# Side-chain replacements in a nanobody against a YbaB/EbfC family protein

The target was a YbaB/EbfC family nucleoid-associated protein from Amycolatopsis magusensis.

Target sequence: MPDEHRIARTYTELGRAMRSIRISEADPSGAVRITVDAQGKLIDVVTTGLLARLPPEHVGEVVLDCVRRAQARIPGEVSALAKRIMGGDDAEHIATTLRGWFPDAPG

Starting nanobody, numbered sequentially along the chain: QVQLVESGGGLVQVGGSLRLSCVVSGSFLPGYVMGWYRQAPGKRREMVADIVGDDFTFYAGSVKGRFTISRDNAKKTSYLQMNNVKPEDTGVYYCRLSSGKSYWGQGTQVTVSS

Folding the sequences together gives this model.
């Protein structure tokens, strides 16, 4: 079954490539920048001296907003990667798979 | 040919835990996507979880944080750990293996009771 072997190799490639996805978001003031991976795990947080200008009770809210915005970009980044790896003859299959993974993502 | 056999279903109380297993017999490629779907009476079959490669996972929003999918390629097996189950988790759970063509198990019943 050539199609099954090709698609299986392609999913292996997709899995490997998703490990390299890094998505960063910063707050508007430039006090905080966060980075998430393709599974939404927080992998880096960078602060600047501008953090001192934020009320301490608001810092958590600022970080969470950055995390949520970064995580919201995951479907688009995974979809773009998947389409680059599995285009052509496999396009309908990958579109169906992505709809299952990201049912609320814009088309 | 490829056959999938689910096990581990049954009756579980609200807030309890259950572990489902799916063993693949026949041809198996490590690149297959393995997944779990479920269907309640009168509803469409819905994706619960998929695993791509060794550890990239996707979950339905309704189960995220409560269910965990994993796989053991040497045993040709996927697992669904169901924790803190709710009445809405009741249904028939189907194992899925996919590489363009989908292979499905016969399903295993999970019933959540108070």
């Amino acid at each position: 079954m050539p199609d099954e072997h090709r698609i299986a190799r392609t999913y292996t490639e997709l899995g490997r490539a998703m490990r390299s996805i890094r998505i960063s978001e910063a707050d508007p003031s430039g006090a905080v920048r966060i980075t998430v991976d393709a599974q939404g795990k927080l992998i880096d947080v960078v602060t600047t001296g501008l953090l001192a200008r934020l009320p301490p009770e608001h810092v958590g809210e600022v970080v969470l907003d950055c995390v949520r915005r970064a995580q919201a970009r995951i479907p688009g980044e995974v979809s773009a990667l998947a389409k680059r790896i599995m285009g052509g003859d496999d396009a309908e299959h990958i579109a169906t798979t992505l709809r299952g993974w990201f049912p609320d993502a814009p088309g | 040919q490829v056959q999938l056999v689910e096990s581990g279903g049954g009756l579980v109380q609200v807030g309890g835990s259950l572990r489902l297993s799916c063993v693949v017999s026949g041809s198996f490629l490590p690149g297959y996507v393995m997944g779990w779907y479920r269907q309640a009476p009168g509803k469409r079959r819905e994706m619960v979880a998929d695993i791509v490669g060794d550890d990239f996972t996707f979950y339905a929003g309704s189960v995220k944080g409560r269910f965990t999918i994993s796989r053991d390629n040497a045993k040709k097996t996927s697992y669904l750990q169901m924790n803190n189950v709710k009445p809405e988790d009741t249904g028939v759970y189907y194992c899925r293996l996919s590489s363009g063509k989908s292979y499905w198990g016969q399903g295993t019943q999970v019933t959540v009771s108070s």

All structures and outcomes here were computed, and none was measured in an experiment.

Candidate 1. F56L and G100E were made in the starting nanobody, the first reference. F56, in CDR2, lay against target M18, R19, A38 and Q39, while G100, in CDR3, grazed target I7 and H93. Once both were replaced, the binder was predicted to grip more loosely than the reference. L56 reached target G15 but lost R19 and A38. E100 made a backbone hydrogen bond to H93, and binder Y103 let go of target E4. Either loss may have mattered.

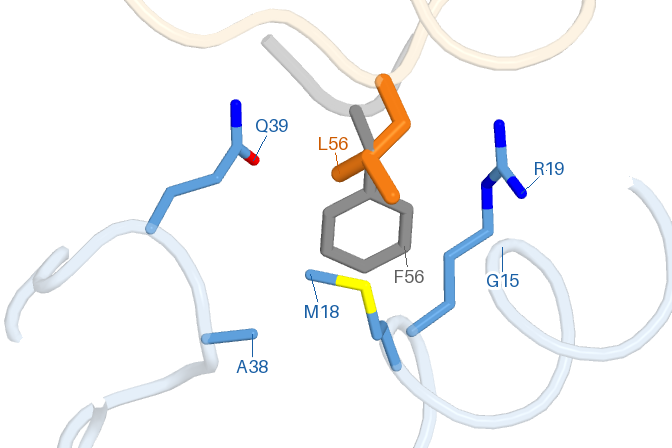
F56L beside target G15, M18, R19, A38 and Q39, with the old side chain gray, the new one orange and target residues blue. Dashes in these pictures mark polar contacts in a single prediction; the text counts only contacts that most of the models share.

Candidate 2. F56V came with S99E, replacing a CDR3 serine that sat against target E4, I7 and A8. In silico, affinity declined sharply relative to the reference, and no reliable pose emerged. Valine may have covered too little surface, or the glutamate may have been repelled by E4.

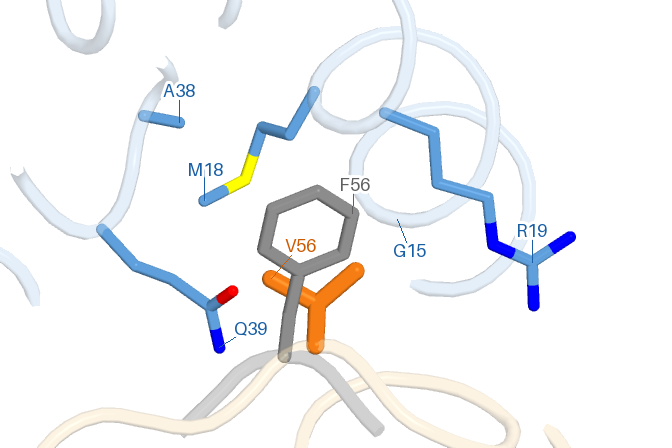
F56V with target G15, M18, R19, A38 and Q39.

Candidate 3. F56E and T57K put charges in place of the phenylalanine and its neighbor, which brushed target Q39. What the pair did, basically, was reduce predicted binding. The nanobody docked differently, with E56 only skimming target S24 and R73, and K57 finding no lasting partner. A charge probably made a poor substitute for a ring lying against M18.

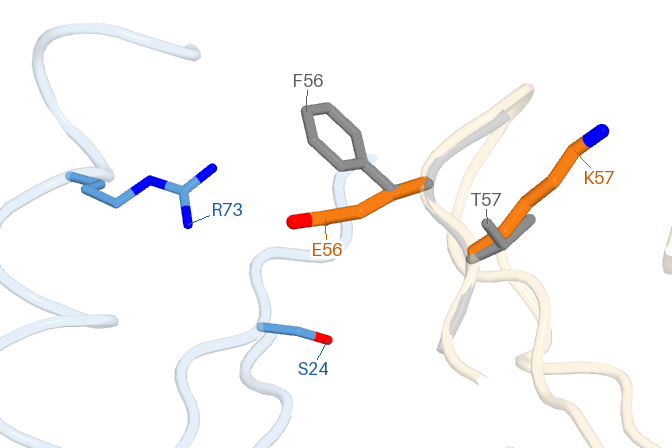
F56E and T57K with target S24 and R73, the old binder laid onto the new pose.

Candidate 4. S99I and G100S changed the CDR3 residues next to target E4, I7, A8 and H93. With these in place, the modelled grip was looser than the reference's. Both new residues made backbone hydrogen bonds to H93, but position 99 left its old partners and binder Y103 lost E4. The new bonds apparently did not make up for that.

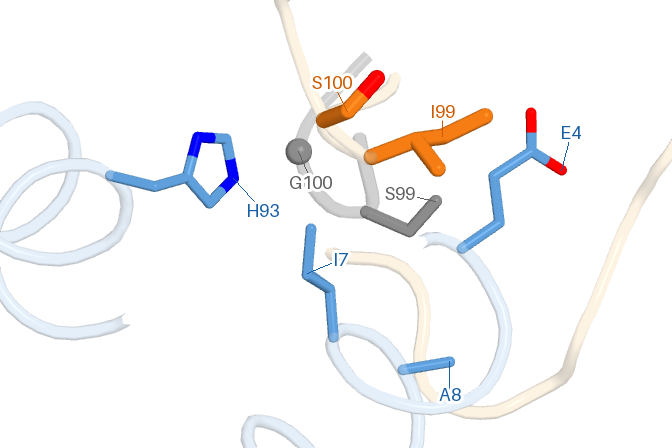
S99I and G100S with target E4, I7, A8 and H93.

Candidate 5. F58G removed a CDR2 ring that rested on target M18, W101 and F102, and S98L replaced a CDR3 serine at the edge of target H93. Computed affinity fell far below the reference's, and the complex could not be modelled with confidence. Stripping the ring from that hydrophobic patch was a plausible cause, though S98L could have contributed.

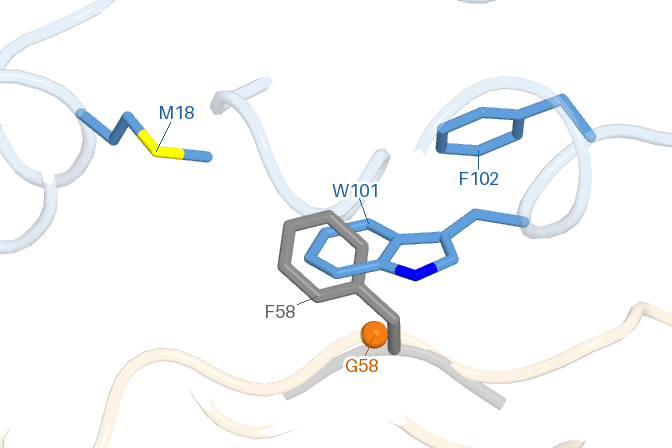
F58G with target M18, W101 and F102.

Candidate 6. Y32L replaced a CDR1 tyrosine that hydrogen-bonded to target E4. Its predicted effect was to reduce binding. L32 settled against target I7 and A8, while binder Y103 stopped leaning on E4. In this pose, the added nonpolar contact seemed to be worth less than the lost hold on the glutamate.

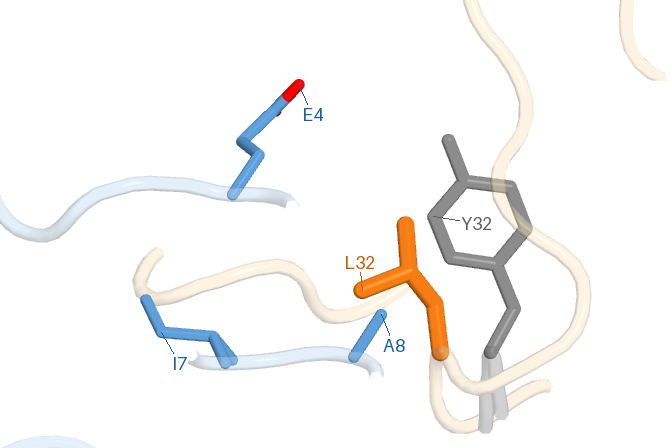
Y32L with target E4, I7 and A8.

Candidate 7. V33F enlarged a CDR1 residue touching target Y11, and S99H replaced the serine beside target E4, I7 and A8. Once both were made, the binder was expected to grip about as tightly as the reference, which stayed unchanged. The pose shifted: F33 met target I94, T97 and L98, and H99 hydrogen-bonded to target D90. Binder L29 left target H5 and A8, and binder V52 left target W101, so gains and losses may have cancelled.

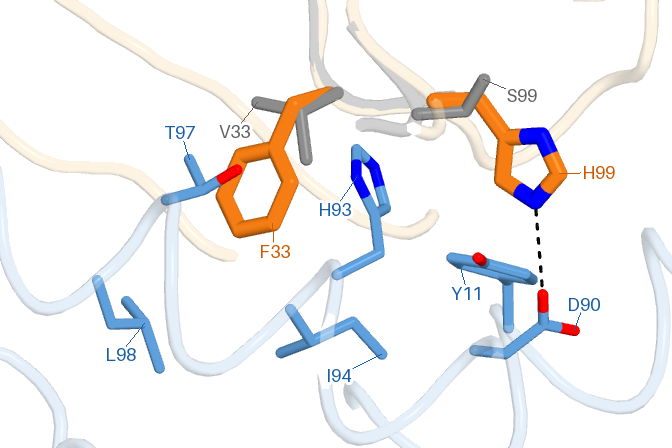
V33F and S99H with target Y11, D90, H93, I94, T97 and L98, the old binder laid onto the new pose.

Candidate 8. G31Y added a ring in CDR1, where glycine had grazed target A8, Y11 and T12. D50F replaced a CDR2 aspartate that touched and hydrogen-bonded to target W101. In silico, affinity was on par with the reference, and neither was kept. In a different pose, Y31 made a backbone hydrogen bond to Y11, and F50 lay against target T97, L98 and W101. These contacts perhaps offset the missing bond to the tryptophan.

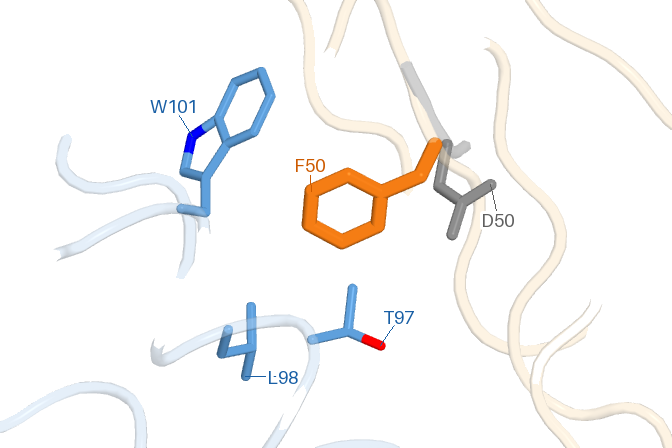
D50F with target T97, L98 and W101.

Candidate 9. F58L shrank the side chain on target M18, W101 and F102, while S99F enlarged the one by target E4, I7 and A8. What this did in the prediction was cut binding severely. L58 retained only W101, F99 just brushed I7, and binder Y103 lost E4. Leucine was probably unable to span the patch as the flat ring had, although the two replacements were not separated.

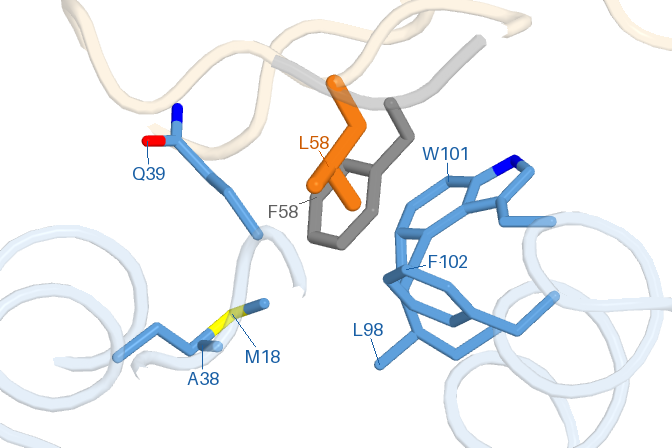
F58L with target M18, A38, Q39, L98, W101 and F102.

Candidate 10. F58N alone put a small amide in place of the ring on target M18, W101 and F102. With it, the predicted grip was far looser than the reference's, and no dependable pose was found. Here the loss belonged to position 58 itself, suggesting that the patch needed a large nonpolar partner.

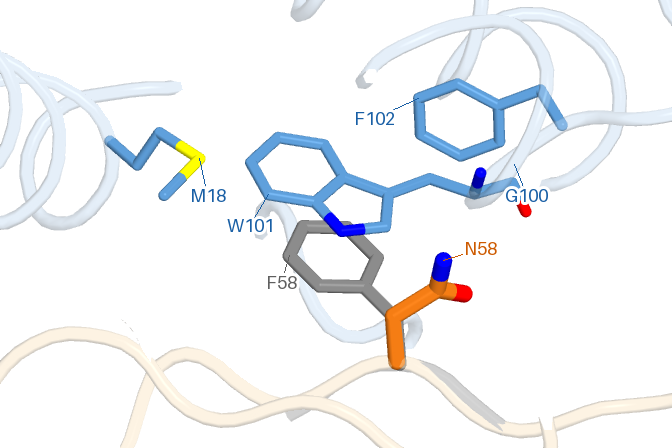
F58N with target M18, G100, W101 and F102, the variant laid onto the earlier design's pose.

Candidate 11. L29I altered a CDR1 leucine resting on target H5 and A8, and S99F again replaced the serine by target E4, I7 and A8. Modelled affinity declined relative to the reference. The pose shifted, leaving I29 without a steady partner and F99 against target P2. Binder F58 lost target M18 and binder Y103 lost E4, which suggested that the shift disturbed both ends of the interface.

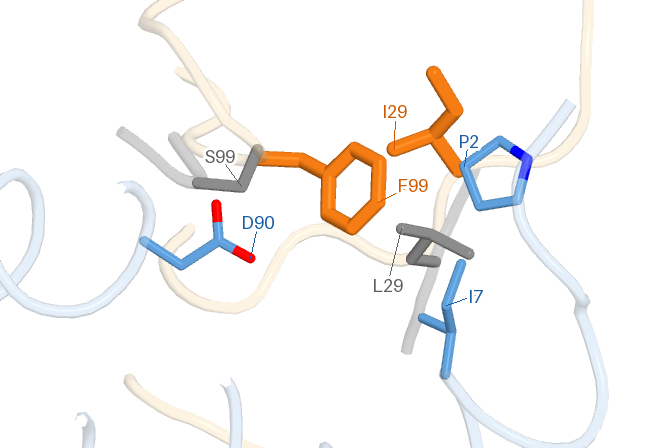
L29I and S99F with target P2, I7 and D90, the old binder laid onto the new pose.

Candidate 12. T57L replaced the CDR2 threonine that lightly touched target Q39. The computed effect was a large drop in binding. L57 made a backbone hydrogen bond to Q39, and binder Y103 no longer lay against target E4. These small changes did not explain so large a drop.

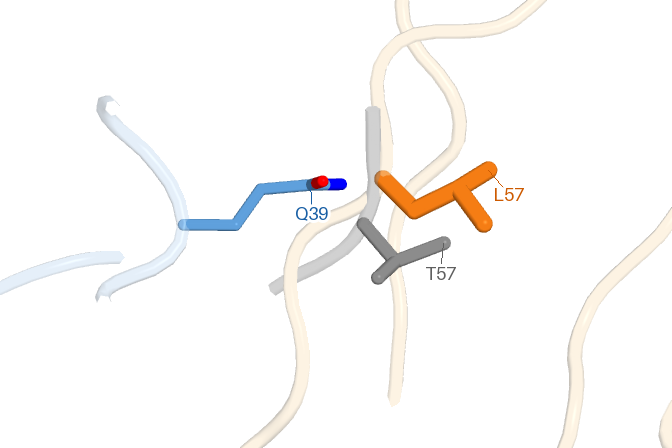
T57L with target Q39.

Candidate 13. V33L lengthened the residue on target Y11, and D55W replaced a CDR2 aspartate that had a backbone hydrogen bond to target Q39. Once these were made, the binder was predicted to hold on more loosely than the reference. L33 still touched Y11, while W55 lay against target R19 and lost the bond to Q39. Removing a negative charge near that arginine may have been costly.

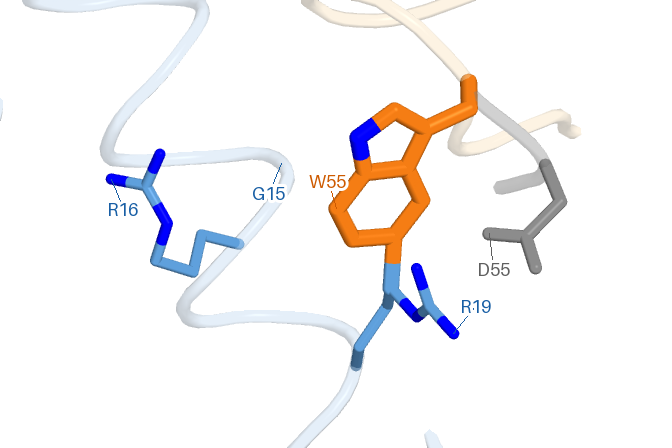
D55W with target G15, R16 and R19.

Candidate 14. P30L replaced a CDR1 proline with no steady target contact, and Y32L again removed the hydrogen bond to target E4. In silico, affinity improved, and this became the reference. The pose shifted so that L32 nestled against target Y11, M86 and D90, with a backbone hydrogen bond to Y11. Binder M47 gained target G100 and binder D50 gained target T97, while binder L29 left target H5 and A8.

Y32L alone had lowered predicted affinity, so adding P30L made the difference. Since L30 only grazed Y11, removing the rigid proline may have freed the loop to seat L32 in a more hydrophobic site.

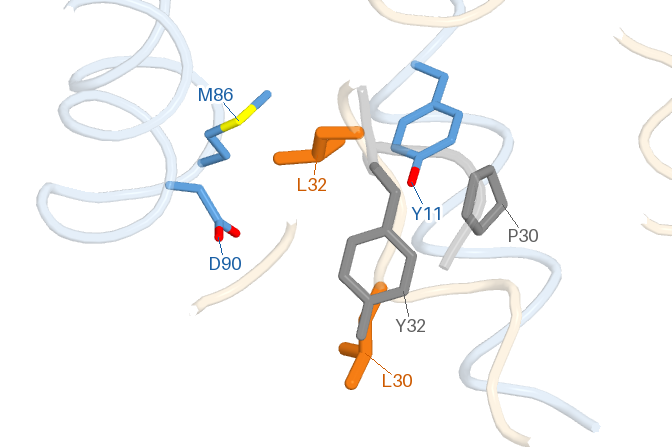
P30L and Y32L with target Y11, M86 and D90, the old binder laid onto the new pose.

Candidate 15. L32V shortened the leucine now lying against target Y11, M86 and D90. What it did, basically, was boost predicted binding, and it was carried forward. V32 kept those contacts and the backbone bond, and added target I94, which binder V33 also reached. Binder S98 traded its hydrogen bond to target H93 for close contact. The compact valine probably let CDR1 sit more snugly.

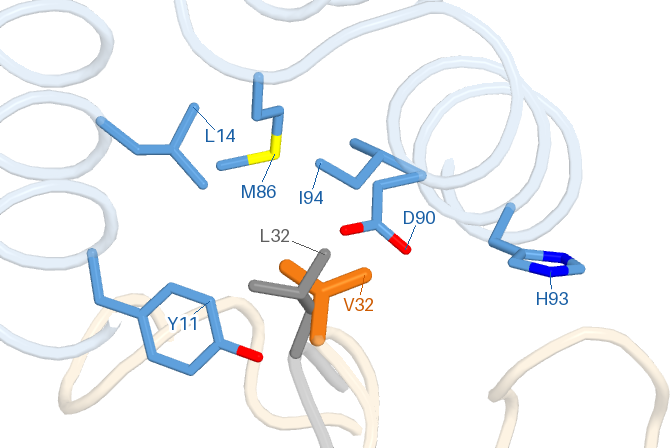
L32V with target Y11, L14, M86, D90, H93 and I94.

Candidate 16. D54H and F56I changed CDR2, where D54 touched target Y11 and F56 covered target M18, R19, A38 and Q39. With both made, the modelled grip was tighter, and this became the reference. H54 lay against target A8, Y11 and T12, hydrogen-bonding to T12 and the backbone of A8. I56 traded A38 for target G15 and kept the rest. Histidine's ability to pack and hydrogen-bond at once may have helped, but neither replacement was tested alone.

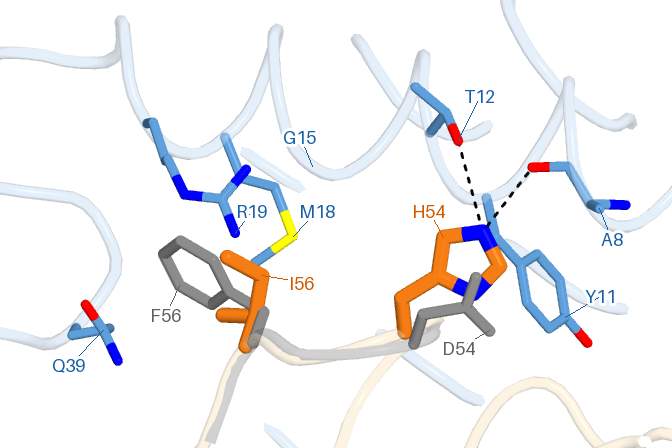
D54H and F56I with target A8, Y11, T12, G15, M18, R19 and Q39.

Candidate 17. G53I added bulk at a CDR2 glycine that skimmed target Y11 and L14. Computed affinity declined relative to the reference. I53 pressed against both residues, but binder H54 lost its contact and hydrogen bond with target A8, and binder I56 lost target G15. The new side chain seemed to push its neighbors off the helix.

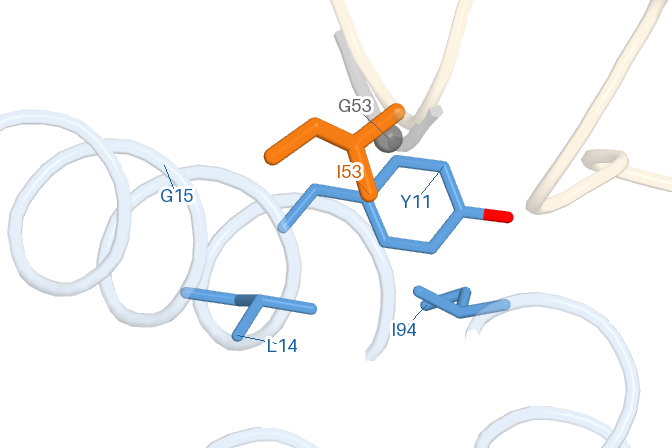
G53I with target Y11, L14, G15 and I94.

Candidate 18. D55Q neutralized an aspartate that by now formed a salt bridge with target R19. F58H replaced the ring on target Q39, L98, W101 and F102. Together they greatly reduced predicted binding. Q55 made only a hydrogen bond to R19, H58 kept only W101, and binder M47 lost target G100 and W101. Both the missing charge and the more polar ring could have contributed.

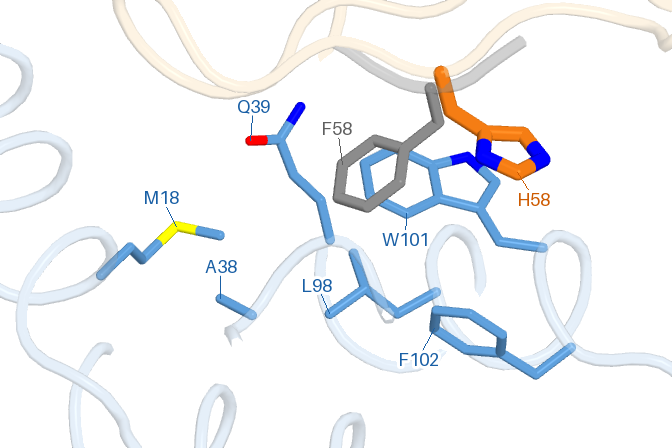
F58H with target M18, A38, Q39, L98, W101 and F102.

The best design overall was candidate 16, carrying P30L, Y32V, D54H and F56I. It was predicted to bind far better than the starting nanobody, with a confidently modelled interface.

Final sequence: QVQLVESGGGLVQVGGSLRLSCVVSGSFLLGVVMGWYRQAPGKRREMVADIVGHDITFYAGSVKGRFTISRDNAKKTSYLQMNNVKPEDTGVYYCRLSSGKSYWGQGTQVTVSS

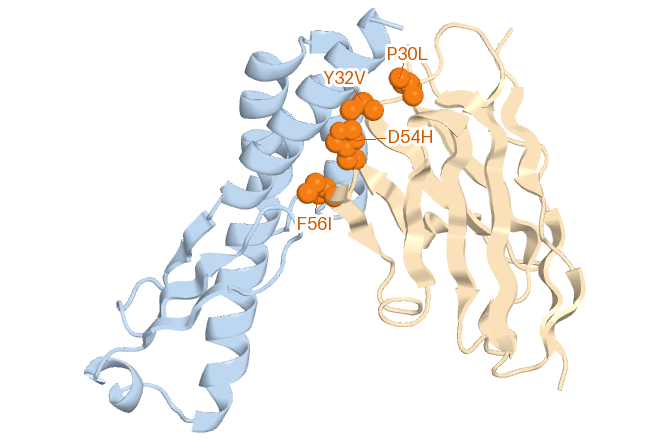
The whole final complex, with the target pale blue, the binder pale orange and side chains that differ from the start as orange spheres.

For this target, the predictions favored phenylalanine at binder position 58, against target L98, W101 and F102, with binder M47 and D50 also holding W101. In CDR1 they favored leucine over proline at 30, together with a compact hydrophobic residue at 32 among target Y11, M86, D90 and I94. Binder V33 and V52 added nonpolar contact with I94.

Along CDR2, the preferred combination was glycine at 53, histidine at 54 hydrogen-bonding to target A8 and T12, aspartate at 55 pairing with target R19, and isoleucine at 56 against target G15 and M18. Threonine was preferred to leucine at 57, for unclear reasons.

The predictions argued against smaller or more polar residues at 58 and against bulk at 53. Less firmly, because these came in pairs, they discouraged losing the charge at 55 or adding charges at 56 and 57. No candidate with a CDR3 replacement improved predicted binding, and new contacts often failed to help when existing ones were lost.